# Side-chain swaps in a minibinder against a bacterial protein

The target is a bacterial 4-hydroxyphenylacetate 3-hydroxylase C-terminal domain-containing protein.

Target sequence: MHRSTFHGVTRLAVKIDFICGLFIKGVEATGVADFRGIQTRVGEMLAWRNLFWAISDAMAKSPNPWHNGALLPNLDYGLAYRWFMSLGYPRIKEIIEQDLGSALIYINSHAKDFAAPELEPYLKKYMRGSNGMDAVERVKLMKLIWDSVGTEFASRHELYERNYTGSHENVRIELLLAAQMSGQVQEYKGFAEQCMMDYDLDGWLDRDYHWPLDE

Starting binder: MSLEDRYDEAFDEALDNPSPTAYARFQLASYEFQKEKYEKANDPDSDLLIELYQEEIDETKEEIKELEAEE

Here is the predicted structure of the unmutated complex.
């Protein structure tokens, strides 16, 4: 479980790098890359990318001990990945659908009719851009972004991620159960209990601190 | 050619001509580049990272062989 969770988060992080590259190319190809809303959602996607790379690195750099001085990737951080994956990956797909989805759906429905006069204003909108990419390349890029998110090209990797992360409720229960079994729950409660025992009203009465509600 | 250059080329190839094989080659380049970064780090905690990236490299090489055989 420790090693397979590391491989899972690392494979996800690499896929998000690729998806980010496709998405950035896509928003540039449609001429919308400078819109503030688009830039904000690119930043949000990159934040998810950075989180999963950080978890991958931390799992190996803060390992769990094993028999005979051997080391395993940190499972607590791996369980955090399983939870955050259930939020981040659907959100990344939603951003792609929100910012490029109507263009992708429209072009896929009318791919053979690019010369049709009634489509010309719509095609001019999606061919706007400064990157020098021609109309065929833009359609290919948009189609491939859609395929990478929701098709068999992406399905093998996505199916792995679905089967690996489990349901949202199960992942949260597993985190609690792992903390209970490792003694972390008692440790965290014990810290709070010690703070309460060390802190008394005589300490408060000996300070110049006044409780705001007494005013 | 540096591993960073191979990563950049594989990334661009996967974006420009996407296929399961091009993506797998990008995965391989990513893992090799990450492994090198930890091999060059003077950090004794990197040994586990290097081992784990080698496992990903080995698995990805087998995936590429399977994909190329299907072509």

All structures and binding effects here are computed estimates that still await experimental testing.

## Contacts across the binder's helices

Round 1. The L15→A, Y31→F, K65→A variant of the binder is predicted to lose affinity. In the starting design, L15 rests against target F18, L22 and K25, Y31 touches target V14, and K65 has no stable partner. The variant cannot be placed reliably on the target, so its contacts are unknown and no single swap can be blamed.

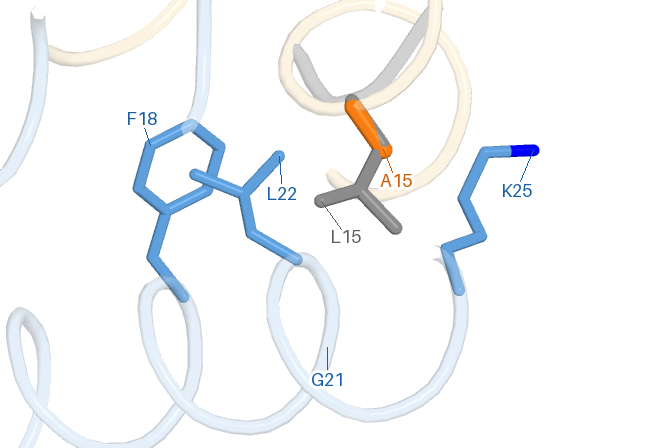
L15→A on the earlier pose beside target F18, L22 and K25, with the old side chain gray, the new one orange and target residues blue. Dashes in these pictures mark polar contacts in a single prediction; the description keeps to bonds found in a majority of the models.

Round 2. F11→Y with S19→A and Y38→V is likely a setback. F11 lies against target D17 and F18, S19 grazes target F153, and Y38 hydrogen-bonds to target D57. The variant's pose is uncertain, but valine cannot make that hydrogen bond, and a new hydroxyl at position 11 may be awkward to bury.

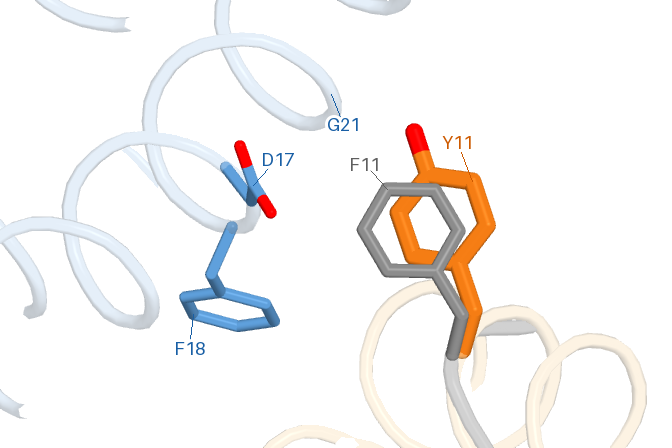
F11→Y on the earlier pose, near target D17, F18 and G21.

Round 3. In this binder, L15→A with L48→F sharply reduces predicted binding. Besides shortening the side chain facing target F18, L22 and K25, the pair enlarges one nestled among target A60, P63, L71 and P73. No dependable pose emerges. A rigid ring may fit that site less well than leucine.

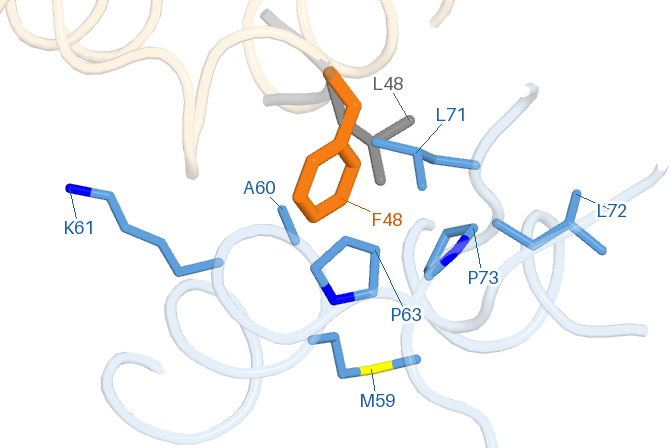
L48→F on the earlier pose, among target A60, P63, L71 and P73.

Round 4. The F26→L, E55→H variant derives from the working design, still the starting sequence, and is predicted to be much the weaker binder. F26 covers target V14 and F18, while E55 forms a salt bridge with target R3 and a hydrogen bond with target H7. The new binding mode is unresolved, though a smaller nonpolar surface and a lost negative charge could both contribute.

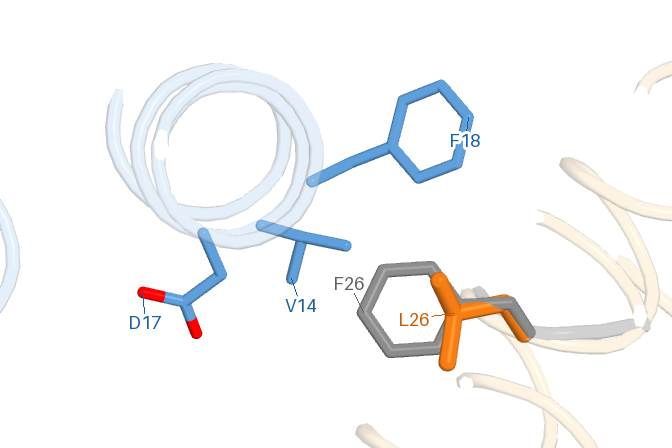
F26→L on the earlier pose, beside target V14, D17 and F18.

Round 5. Between the working design and the S19→G, Y23→K variant, the prediction favors the working design by far. S19 only brushes target F153, but Y23 sits against target K15, F18 and F153. The model finds no convincing placement. Lysine would replace an aromatic ring with a positive charge near target K15, and glycine may loosen the binder's loop.

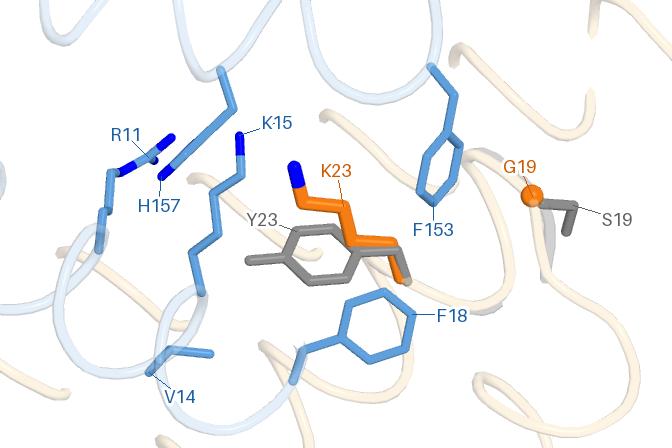
Y23→K and S19→G on the earlier pose, with target K15, F18 and F153.

## The acidic face of helix 3

Round 6. The E55→Q, E56→K variant is expected to lose affinity. Both glutamates hydrogen-bond to target H7, with E55 also pairing with target R3 and E56 with target R11. The variant has no trustworthy pose. Neutralizing one charge and reversing the other plausibly spoils the match to these arginines.

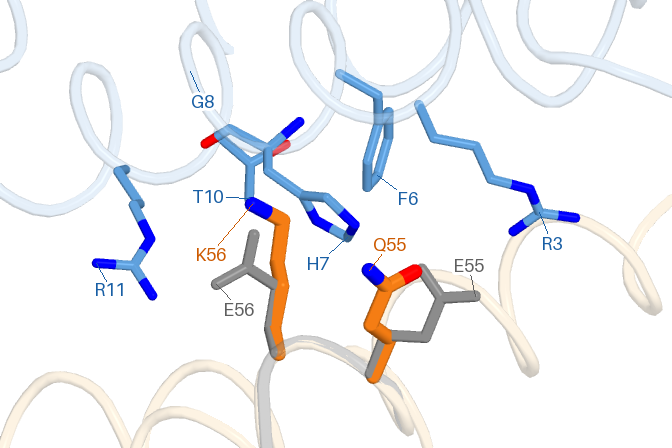
E56→K and E55→Q on the earlier pose, facing target R3, H7 and R11.

Round 7. E51→I with E56→Q is likely a major setback. The swaps remove the carboxylates that pair with target R3 and R11, respectively, and the resulting complex is uncertain. Glutamine keeps roughly the shape of glutamate and can still hydrogen-bond, so lost charge is a reasonable suspect.

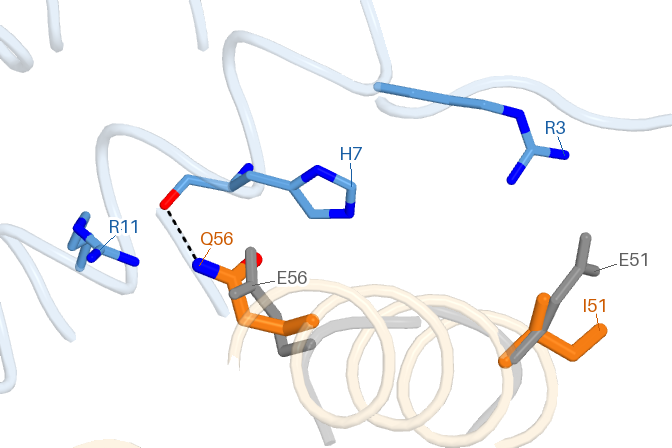
E56→Q and E51→I, with target R3, H7 and R11.

Round 8. In this binder, L52→V with E55→L greatly reduces predicted binding. L52 fits against target R3, F6 and P73, next to the polar contacts of E55. The new contacts cannot be assigned, but valine has less reach and is less suited to a helix, and leucine offers target R3 and H7 no polar partner.

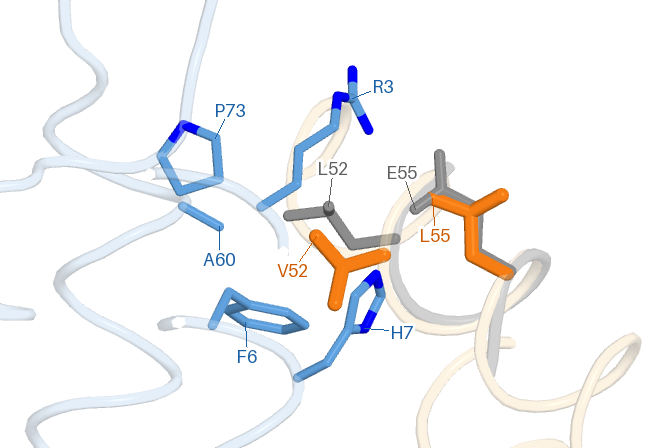
L52→V and E55→L on the earlier pose, near target R3, F6, H7 and P73.

Round 9. Made from the same working design, the D43→N, E51→S variant is modelled as a far weaker binder, again without a credible pose. D43, in a loop, barely reaches target K61, whereas E51 is salt-bridged to target R3. Losing that bridge seems the likelier cause, although both swaps remove negative charge.

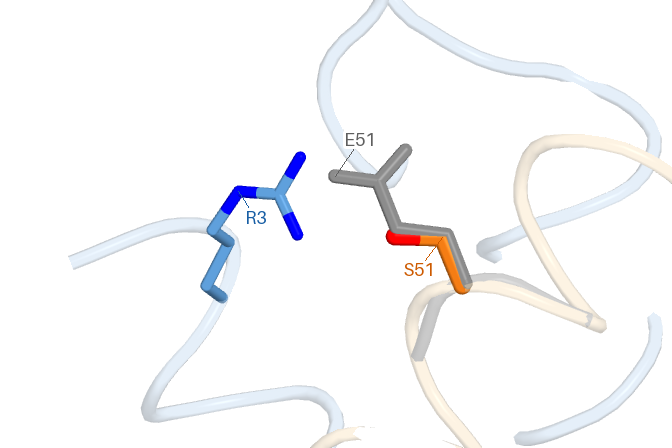
E51→S on the earlier pose, opposite target R3.

## Helix 2 and its neighbors

Round 10. Of the working design and the P20→A, Q34→R variant, the better predicted binder is the variant. R34 keeps the contact that Q34 makes with target W53 and adds a salt bridge to target D57, which may outweigh the nearby positive charge of target R49. A20 has less contact with target F153 than proline does. Elsewhere, target R11 trades its bridge with binder E59 for a hydrogen bond with binder T60, and E55 leaves target H7. Both swaps are carried forward.

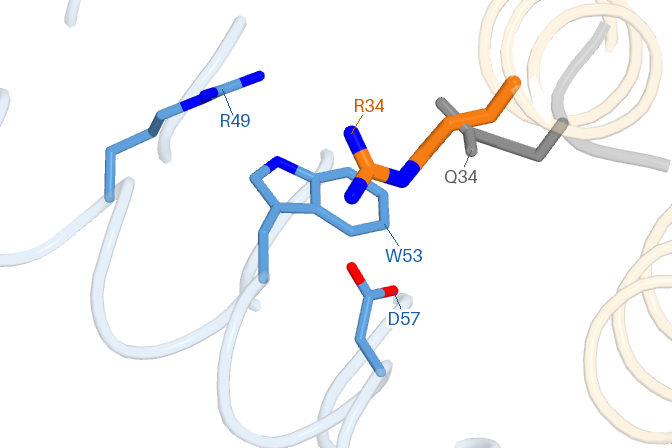
Q34→R beside target R49, W53 and D57.

Round 11. The P18→F, Y23→V, L52→Y variant loses predicted affinity. The binder's new F18 reaches target F18 and L144, where the proline currently has no steady partner, and Y52 adds target A60 to the leucine's contacts. V23, however, gives up the tyrosine's packing on target F18 and F153 and its hydrogen bond to the backbone of target K15. That loss may outweigh the gains, consistent with round 5.

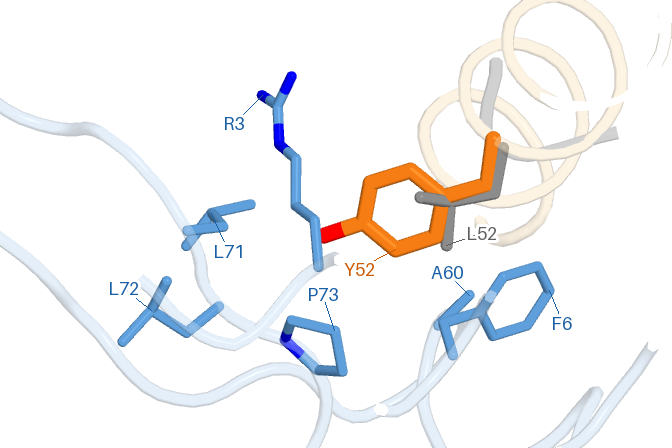
L52→Y among target R3, F6, A60 and P73.

Round 12. R34→Y with E56→S is likely a severe setback. Tyrosine cannot keep the salt bridge to target D57, nor serine the one to target R11, and the short serine may also miss target H7. With no reliable pose, these explanations remain inferences.

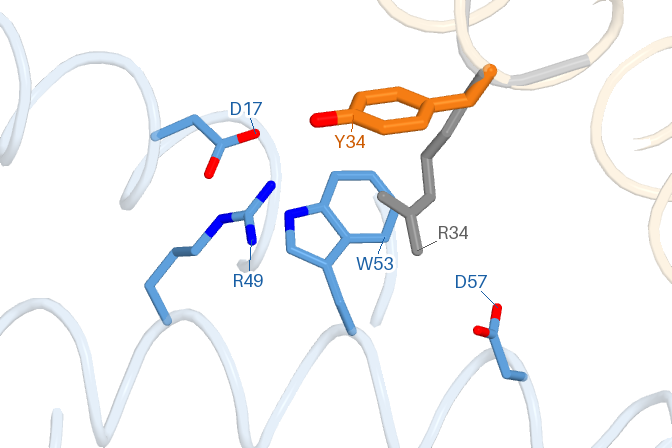
R34→Y on the earlier pose, near target R49, W53 and D57.

Round 13. In this binder, D12→E, S30→T and Y31→F together boost predicted binding. T30 retains the serine's contact with target V14 and also reaches target W53, plausibly through its extra methyl group. F31 touches target T10 and V14 just as tyrosine does, suggesting the hydroxyl is dispensable. E12 lacks the aspartate's bridge to target K25 in this model, while binder E59 regains target R11. All three swaps join the working design, including Y31→F, which was part of the unfavorable round 1 combination.

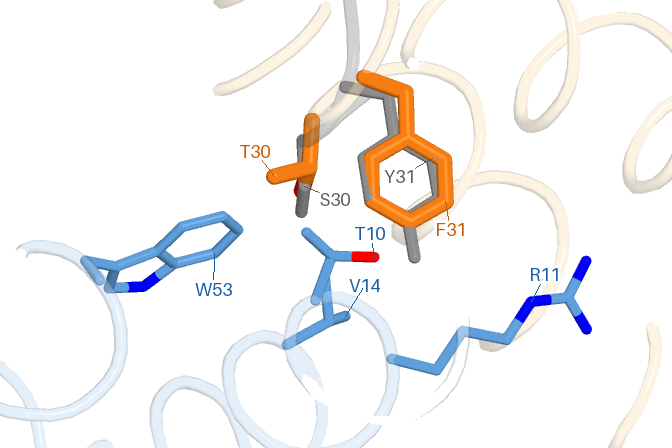
Y31→F and S30→T, with target T10, V14 and W53.

## Helix 1 and the surrounding contacts

Round 14. The Y7→F, Q27→P variant, built from this updated design, is predicted to be much the weaker binder. F7 packs against target D17, which tyrosine only skims, and P27 still touches target V14. Binder A14 and L15 both lose target F18, while F11 shifts toward target L22 and K25. Proline lacks the backbone NH that a helix needs, so it may distort helix 2 and displace helix 1.

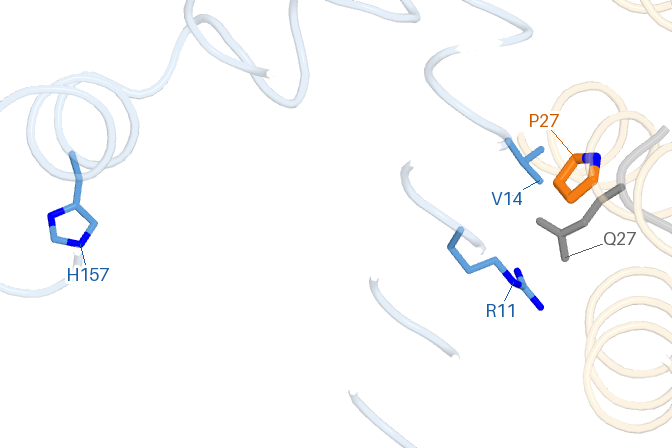
Q27→P near target R11, V14 and H157.

Round 15. Between the working design and the Y7→R, L15→A variant, the prediction favors the variant. R7 has no stable target contact, and A15 only grazes target F18, L22 and K25, where leucine packs. Binder F11 leaves target D17 and gains target G21, L22 and K25, perhaps using the vacated room. The contacts do not clearly explain the gain, and L15→A also appears in the losses of rounds 1 and 3, so context probably matters. Both swaps are kept.

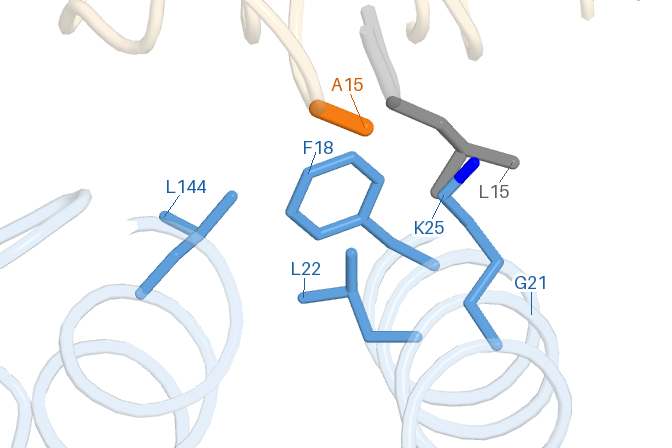
L15→A beside target F18, G21, L22 and K25.

Round 16. The P18→G, E59→D variant roughly keeps its predicted affinity. Glycine gives up most of the proline's contact with target L144 and F153, and the shorter aspartate no longer bridges to target R11. Binder Y23 and Q27 also lose target H157. These losses leave the even outcome unexplained, though other glutamates may satisfy target R11. Neither swap is retained.

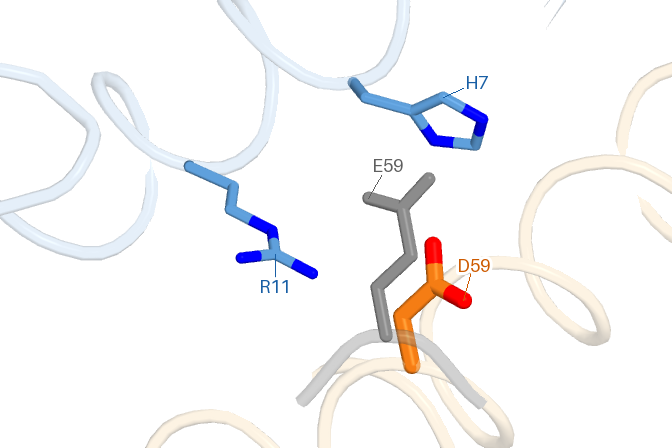
E59→D near target H7 and R11.

## The whole interface

The best design is the round 15 variant, carrying Y7→R, D12→E, L15→A, P20→A, S30→T, Y31→F and Q34→R. It is predicted to bind far better than the start, with a confidently modelled interface in which E12 does bridge to target K25.

Final binder: MSLEDRRDEAFEEAADNPSATAYARFQLATFEFRKEKYEKANDPDSDLLIELYQEEIDETKEEIKELEAEE

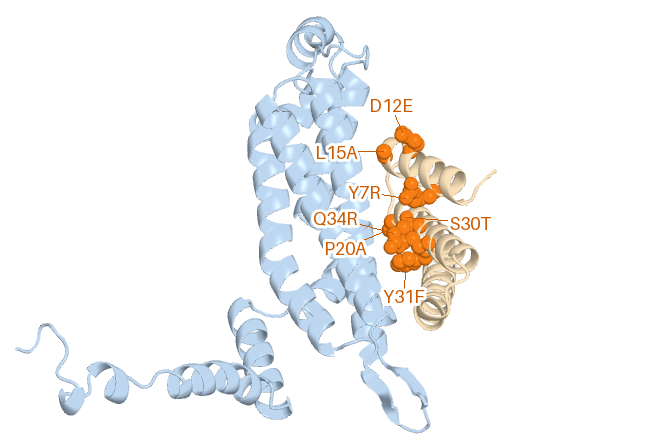
The final complex, with the target pale blue, the binder pale orange and side chains that differ from the start as orange spheres.

Because every round combines swaps, preferences at single positions remain inferences. The predictions favor aromatic side chains at binder positions 11, 23, 26 and 31, covering the surface around target V14, F18 and F153. They also favor leucines at 48 and 52, against the patch that includes target F6, A60 and P73. Near target W53, the favored design uses T30 and R34, with R34 and Y38 engaging target D57.

Along helix 3, the predictions favor glutamates at 51, 55 and 56, facing target R3, H7 and R11. Positions 18 and 59 appear more tolerant, and position 15 can be small in a suitable context. They disfavor removing the core acidic charges, losing the ring at 23, and placing proline in the middle of helix 2.